The target is a LytTR family DNA-binding domain-containing protein from Clostridium.

Target sequence: MKIRLDIDSKLKDIFVDIRAPKLDKKVYEIMNLLEKERLEKLTAYRNSKIYLINIEDIYCFYTEARKVCLYTENESFYIKYTLLELEERLKGTSMIRASKGVIINMDKVLNFEQMFNGNLVVNFENGKKEYVSRRYLKNIKDYLNIGGN

Starting minibinder sequence: MILRRSPDGEVAAFRSRGRVYVLTFEEVEYEGRPWLKPVLRPSRRPRAEQEALLERTERDPELRELLRRFMASFGLPDIPAGDFRLARQ

Here is the predicted structure of the unmutated complex.
Amino acid sequence: MKIRLDIDSKLKDIFVDIRAPKLDKKVYEIMNLLEKERLEKLTAYRNSKIYLINIEDIYCFYTEARKVCLYTENESFYIKYTLLELEERLKGTSMIRASKGVIINMDKVLNFEQMFNGNLVVNFENGKKEYVSRRYLKNIKDYLNIGGN
Amino acid sequence: MILRRSPDGEVAAFRSRGRVYVLTFEEVEYEGRPWLKPVLRPSRRPRAEQEALLERTERDPELRELLRRFMASFGLPDIPAGDFRLARQ
Repeated sequence: MKIRLDIDSKLKDIFVDIRAPKLDKKVYEIMNLLEKERLEKLTAYRNSKIYLINIEDIYCFYTEARKVCLYTENESFYIKYTLLELEERLKGTSMIRASKGVIINMDKVLNFEQMFNGNLVVNFENGKKEYVSRRYLKNIKDYLNIGGN
Repeated sequence: MILRRSPDGEVAAFRSRGRVYVLTFEEVEYEGRPWLKPVLRPSRRPRAEQEALLERTERDPELRELLRRFMASFGLPDIPAGDFRLARQ
């Protein structure tokens, strides 16, 4: 493995370019090390391409077709984390488990509305919606600390 | 209970993690009847107006009870419009 370091003051942040003949286990190991070093980003996949996604840009993690996904403002991606791993890795952040299949970013919430029959809906700034299951309402109440003052 | 509105319909406020959240109500029709649907969101008002609503909420037991009922109604039946009356402007 060969490493080249190029310092360019015109860059806004560190850029990592991995060039390999195949996408294999060794490439995945390097990517995992980079994610561990950069706790603010995670690896995501779309259309056979690999992306590093800033956690602060993520609106929601969700499950679709037995895969864990995320969406940002305009795009969605697959990831290789479980919701359990994400919940543990993101403990103490704005990422709150809202149902068995959903983690929401409280920093991206436009509003919460109580629907008929007591359901709570989260509306995000990008126009998407997610439903909060009754078992997980405590997580949102605890994050907001309503009644704690 | 008679609710008083501020600009943008903000009724009561609380602070959480450095942000000011406000409780608002939207009049909607459900099964042919009017209802007040509670909505919780970050405040859109200038800081001085946020602080004024926070102080009013702290001083008004009815507004504090309104916030408590909102949290208690998560997973509970809807709050019908007849339980809350909006102050006329």

All structures here are computed, and each outcome comes from comparing predicted interfaces, with nothing measured.

What happens when the binder's M71, which rests against target I146 from the second helix, takes the edit M71H? The mutant comes out ahead in the prediction and becomes the current lead. H71 still touches I146 and adds packing and a hydrogen bond from its backbone to target K141. Binder F70 also reaches I146, and binder S16 bonds to the backbone of target Y143. A ring at position 71 may seat this helix better than flexible methionine does.

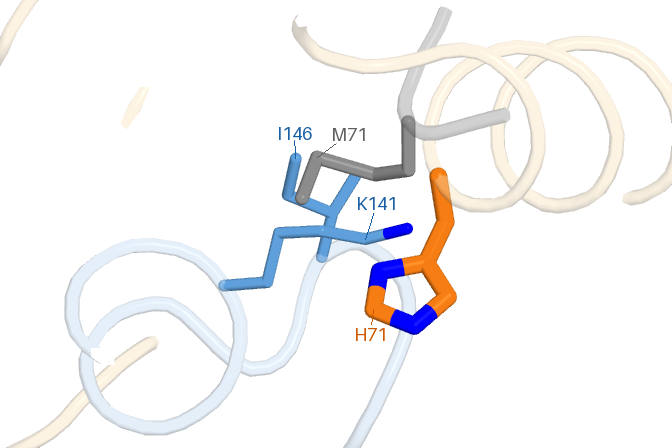
M71H beside target K141 and I146, with the old side chain gray, the new one orange and target residues blue. These views use one predicted model apiece and draw its polar contacts as dashes; the text goes by what most predictions agree on, which may be fewer bonds.

How do R17W and E58Q fare together? Binder R17, in a loop, lies against target Y143 and bonds to its backbone, while E58 in the first helix only grazes target N149. The prediction is about level, so neither edit is kept. W17 preserves both Y143 contacts and adds target G92, and Q58 has no lasting partner. The Y143 contacts apparently do not require arginine.

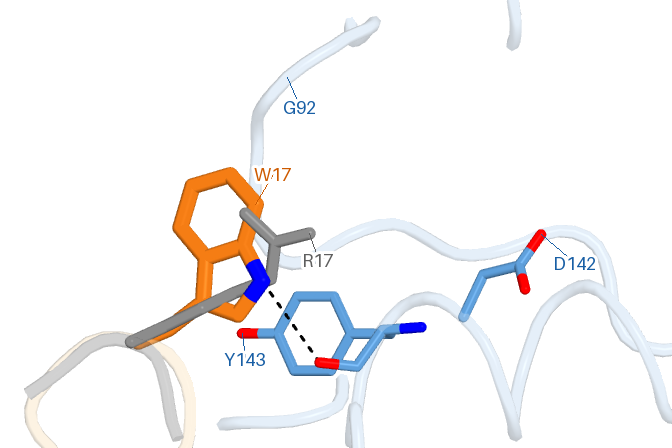
R17W with target G92, D142 and Y143.

What about F14I, R17K, L40Y and R41K at once? On the binder's second strand, F14 touches target I146 and G147, and nearby R17 holds target Y143. On the fourth, L40 pairs backbones with target F112 and R41 leans on target N111. This mutant comes out far behind, and the prediction cannot place it reliably. Tyrosine may be too bulky at the strand pairing, or isoleucine a poor substitute for the ring, but no single edit can be blamed.

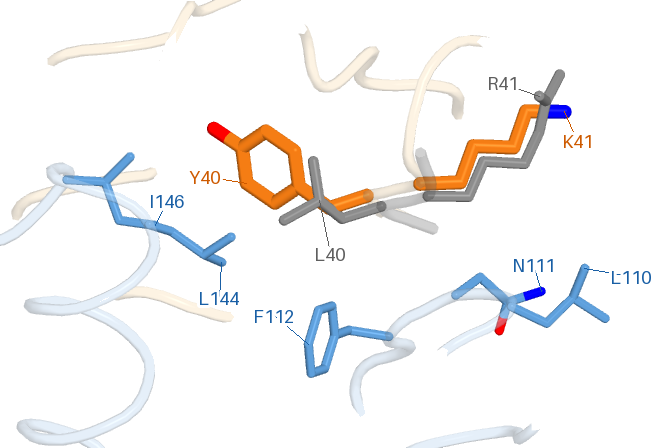
L40Y and R41K with target L110, N111, F112, L144 and I146.

What does Y21I do on the binder's third strand, where tyrosine lies against target L144? It puts the design far behind the current lead in the prediction. I21 makes no stable contact with the target. Isoleucine is hydrophobic, but its shorter, branched side chain probably cannot span the gap that the ring did.

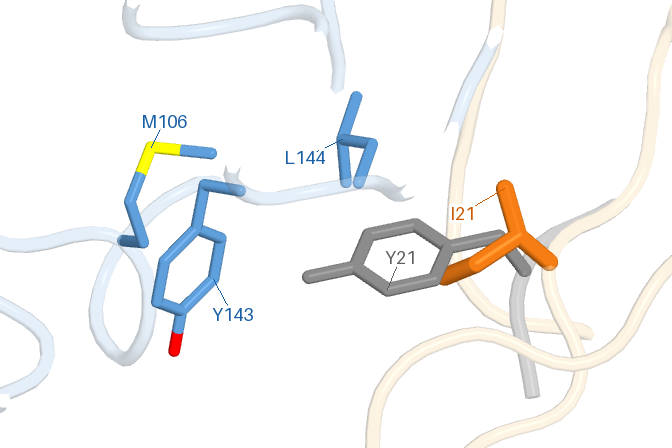
Y21I with target M106, Y143 and L144.

Where does the combination of Y21A, P38L, R41V and F74D land? Binder Y21 touches target L144, P38 pairs backbones with target Q114, and R41 meets target N111. The binder's loop residue F74 nestles among target L120, I140, K141, L144 and I146. The mutant falls far behind in the prediction, with no dependable placement. A carboxylate in that largely hydrophobic pocket is a likely cost, as is shortening Y21, though their shares cannot be separated.

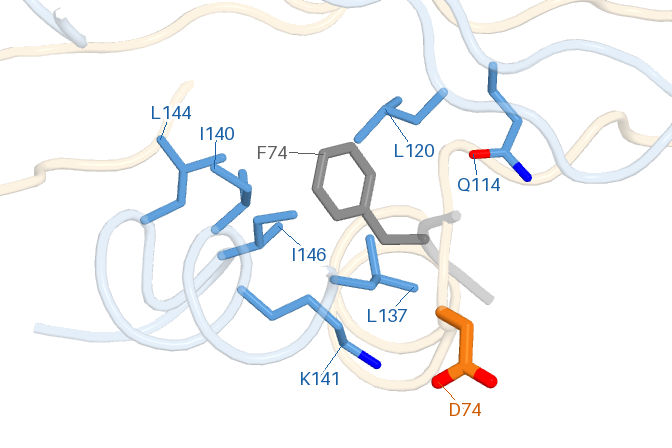
F74D, laid onto the earlier design's pose, with target residues including L120, I140, L144 and I146.

Binder S16, on the second strand, touches target L144 and hydrogen-bonds to the backbones of target Y143 and L144. What follows from S16Y? The prediction leaves this mutant far behind, and its position on the target is uncertain. Serine sits close to the target's main chain, where a large ring plausibly has no room.

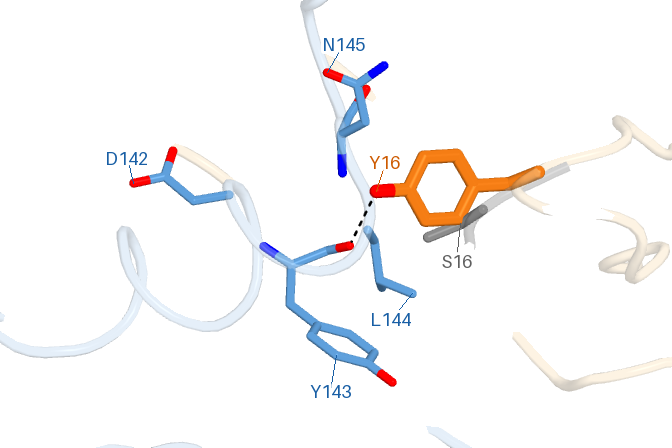
S16Y with target D142, Y143, L144 and N145.

And what if that same serine, with its bonds to the target backbone, takes the edit S16A? The mutant comes out about even in the prediction, and the current lead keeps serine. A16 still touches target L144 but loses the hydrogen bonds. Taken with the tyrosine result, this suggests that small size matters more here than the hydroxyl.

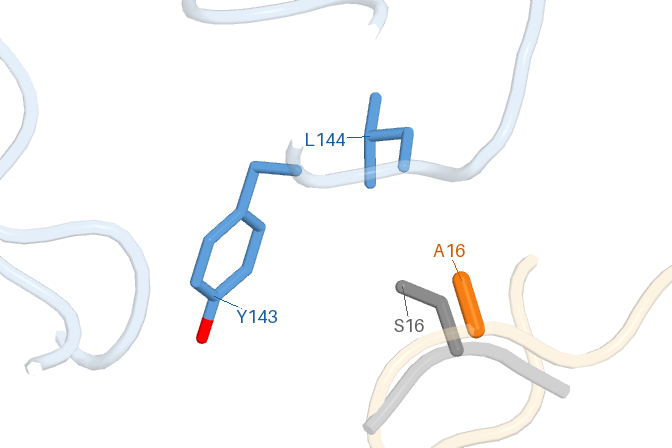
S16A with target Y143 and L144.

How does the binder respond to S6T, Y30H, L76G and D78Y? Its loop residue S6 has no regular partner, and Y30 on the third strand touches target F116. In the loop after the second helix, L76 bonds through its backbone to target Q114 and D78 brushes F116. The mutant comes out ahead in the prediction, and all four edits enter the current lead.

T6, H30 and G76 behave much like their predecessors, whereas Y78 spreads over target Q114, M115 and F116 and bonds to the F116 backbone. An aromatic ring should suit this partly greasy surface better than aspartate, and glycine may help the loop bend, but this mutant isolates neither effect.

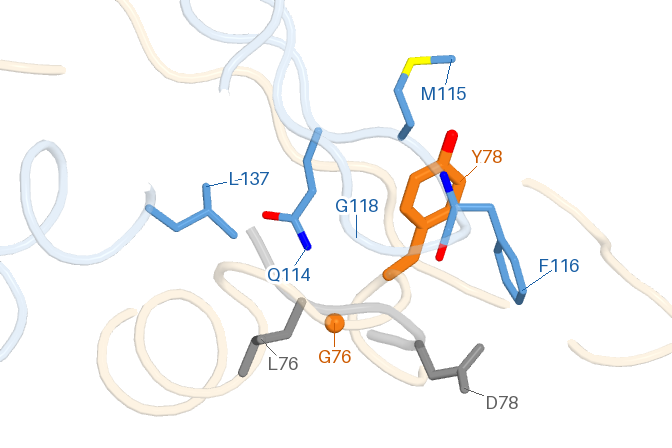
L76G and D78Y with target Q114, M115, F116, G118 and L137.

What comes of K37N and V39Y on the binder's fourth strand? K37 forms a salt bridge with target E113, and V39 sits against target N111. In the prediction, the pair comes out behind. N37 only skims target E113 and Q114, Y39 contacts E113, and binder P38 loses its backbone bond to Q114. The missing charge pair and the loosened strand pairing could both contribute.

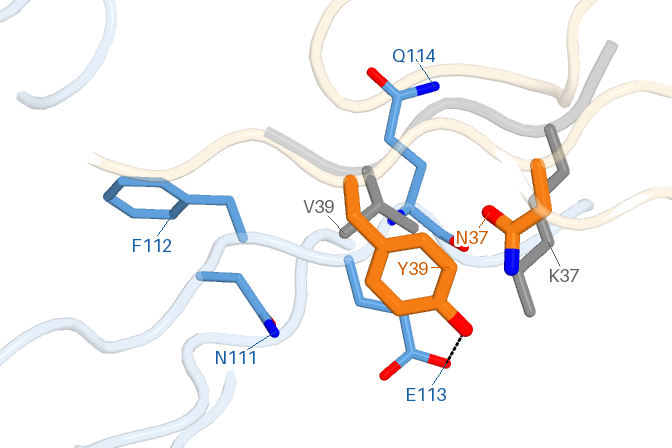
K37N and V39Y with target N111, F112, E113 and Q114.

What is the effect of K37R, R41N, P42D and F74Q together? Binder K37 pairs with target E113, R41 touches target N111, P42 grazes target V109 and L110, and F74 fills the hydrophobic pocket. The mutant ends up behind the current lead in the prediction.

R37 loses the salt bridge despite keeping its charge, and N41 still meets N111. D42 gains a backbone bond to L110 but lies near the like charge of target E125. Q74 makes no lasting contact, so the vacated pocket is one likely cost among several.

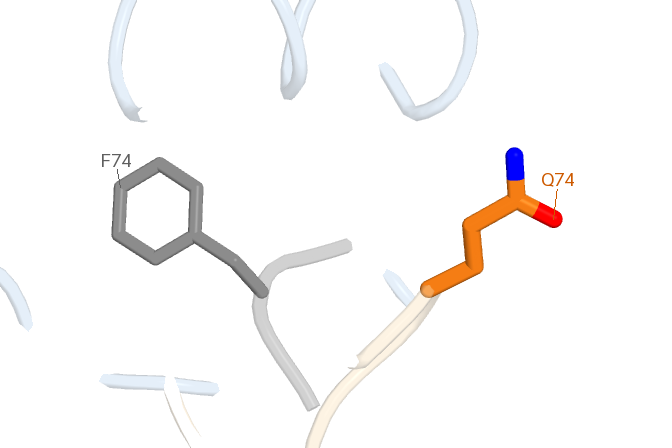
F74Q, with the old binder laid onto the new pose and no target residue near enough to draw.

Binder R19, on the third strand, forms a salt bridge with target D107, as binder K37 does with target E113. How do R19E and K37E change things? They leave the mutant far behind in the prediction. Each new glutamate sits near an acidic target residue, so attraction has presumably become repulsion. Which reversal costs more is unknown.

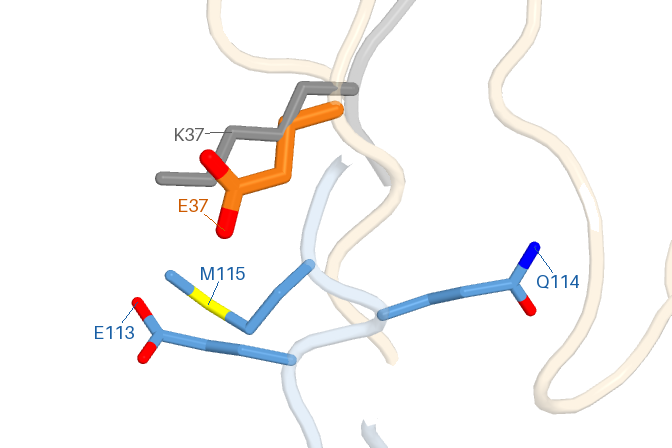
K37E with target E113, Q114 and M115.

What should we expect from R15E and S73N? Binder R15, on the second strand, has no stable target contact, while S73 in the second helix bonds to target Q114 through both backbone and side chain. This mutant comes out ahead in the prediction, and both edits are carried forward.

E15 remains unengaged, and N73 keeps only the backbone bond. Nearby, however, binder F74 gains target F112 and L144, and binder G75 pairs backbones with target N119. The benefit may come from a better-seated loop, though it cannot be assigned to either edit alone.

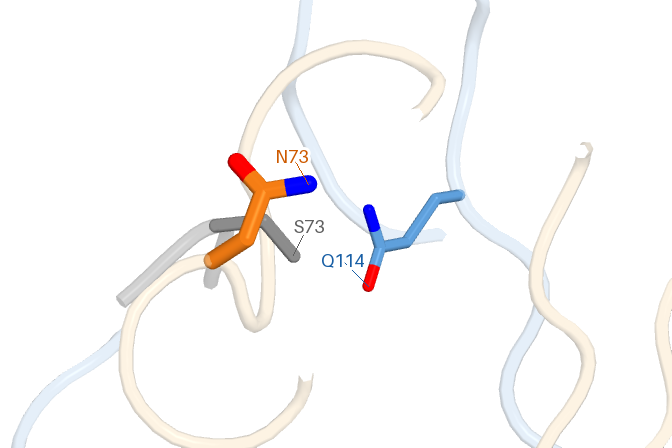
S73N with target Q114.

Does anything change with R68A, at a position in the binder's second helix that has no consistent target partner? The prediction is essentially unchanged, and the current lead stays. A68 has no such partner either, so the arginine seems to contribute little to the interface.

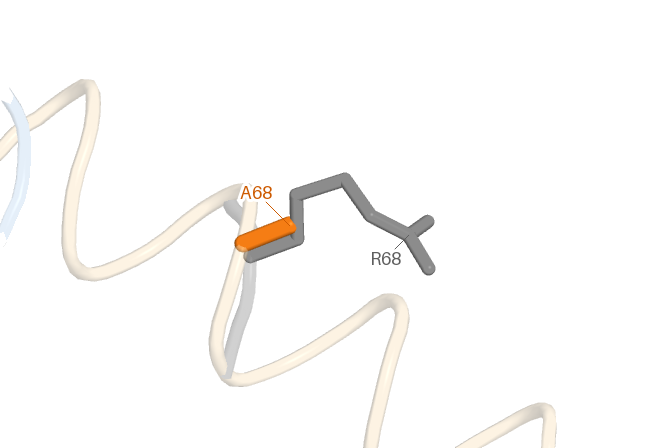
R68A, with no target residue close enough to draw.

How about G82E, in a binder loop where the glycine likewise has no lasting hold on the target? This mutant comes out behind in the prediction. E82 finds no partner, while binder F74 loses target F112, G75 its bond to target N119, and P77 its bond to target Q114. Glycine may permit a loop shape that supports these contacts from a distance.

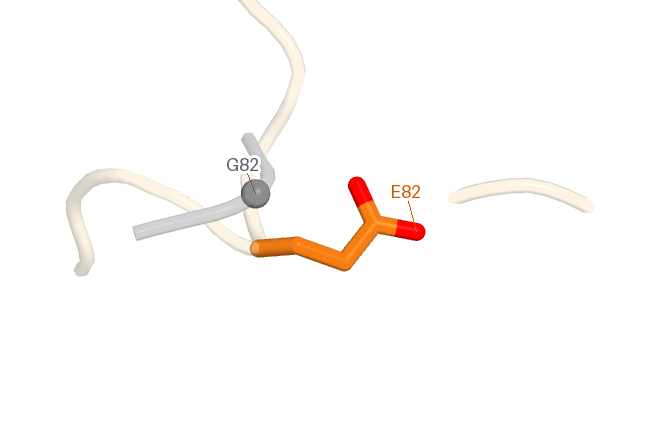
G82E, with no target residue within drawing range.

What happens when G76L restores the starting leucine, where the binder's glycine bonds through its backbone to target Q114? The reversal falls behind in the prediction, so glycine stays. L76 keeps that bond, but binder N73 and P77 lose theirs to Q114, and G75 loses its bond to target N119. This single edit shows that glycine contributes in the current lead, probably by allowing a turn that aligns its neighbours.

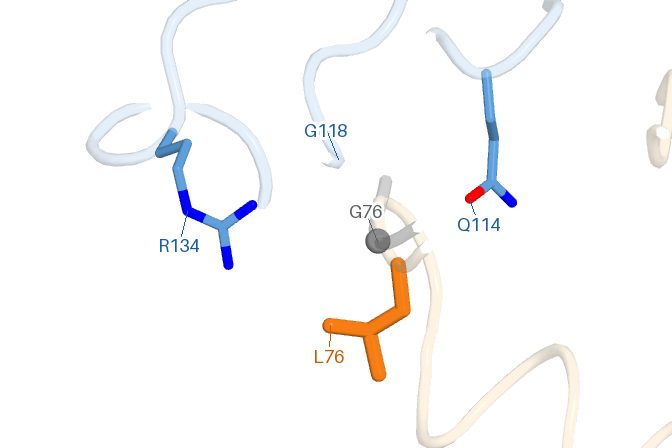
G76L with target Q114, G118 and R134.

Where do F14L and G76D leave the design, given that binder F14 touches target I146 and G76 bonds to target Q114? The prediction puts it far behind. L14 still reaches I146, but D76 loses its hold on the target, binder F74 slips from target F112 and L144, and G75 parts from target N119. Disruption of the loop would fit the G76L result, although the smaller side chain at 14 may also matter.

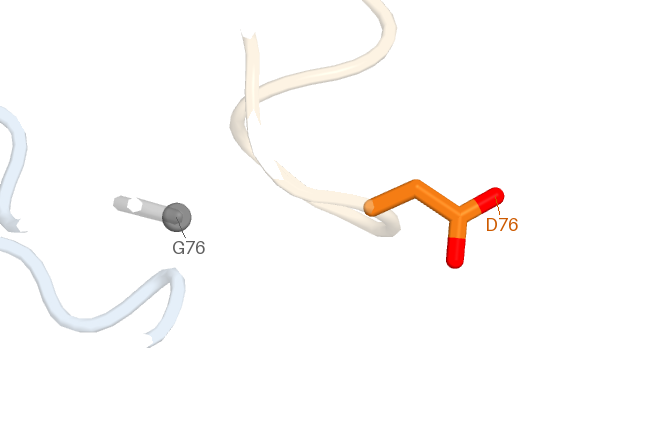
G76D, with the old binder laid onto the new pose and no target residue close enough to show.

What does H71F do, now that the binder's histidine rests only against target I146? The mutant comes out roughly level in the prediction, and histidine is retained. F71 makes the same contact. Either ring appears to serve, which suggests that histidine's polar atoms are not essential here.

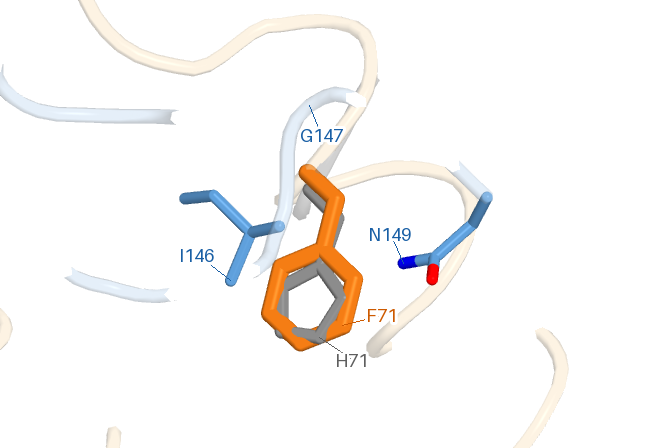
H71F with target I146, G147 and N149.

The best design overall carries S6T, R15E, Y30H, M71H, S73N, L76G and D78Y. It comes out far ahead of the start in the prediction, with a confidently modelled interface.

Final sequence: MILRRTPDGEVAAFESRGRVYVLTFEEVEHEGRPWLKPVLRPSRRPRAEQEALLERTERDPELRELLRRFHANFGGPYIPAGDFRLARQ

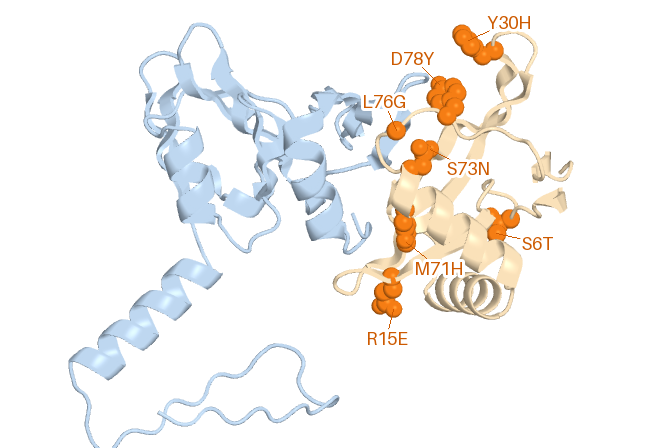
The whole final complex, with the target pale blue, the binder pale orange and side chains that differ from the start as orange spheres.

The predictions favor a binder that fills this target's hydrophobic pocket and pairs with its exposed strand. Binder F74 occupies the pocket formed by target F112, L120, L137, I140, K141, L144 and I146. Around it, the favored design has aromatic rings at binder positions 14, 21 and 71 and a small residue at 16. Binder P38 and L40 pair backbones with target Q114 and F112, while binder R19, K37 and R44 offer positive charges to target D107, E113 and E125.

In the binder loop beside target Q114 to N119, the predictions favor glycine at 76, supported by glycine at 82. Binder Y78 joins H30 and W35 around target F116, though its separate contribution is untested. The clearest binder edits to avoid are adding bulk at 16, shortening Y21 and replacing either of those glycines. Polar residues at 74 and acidic residues at 19 and 37 also look unfavorable, although that evidence comes from combined edits.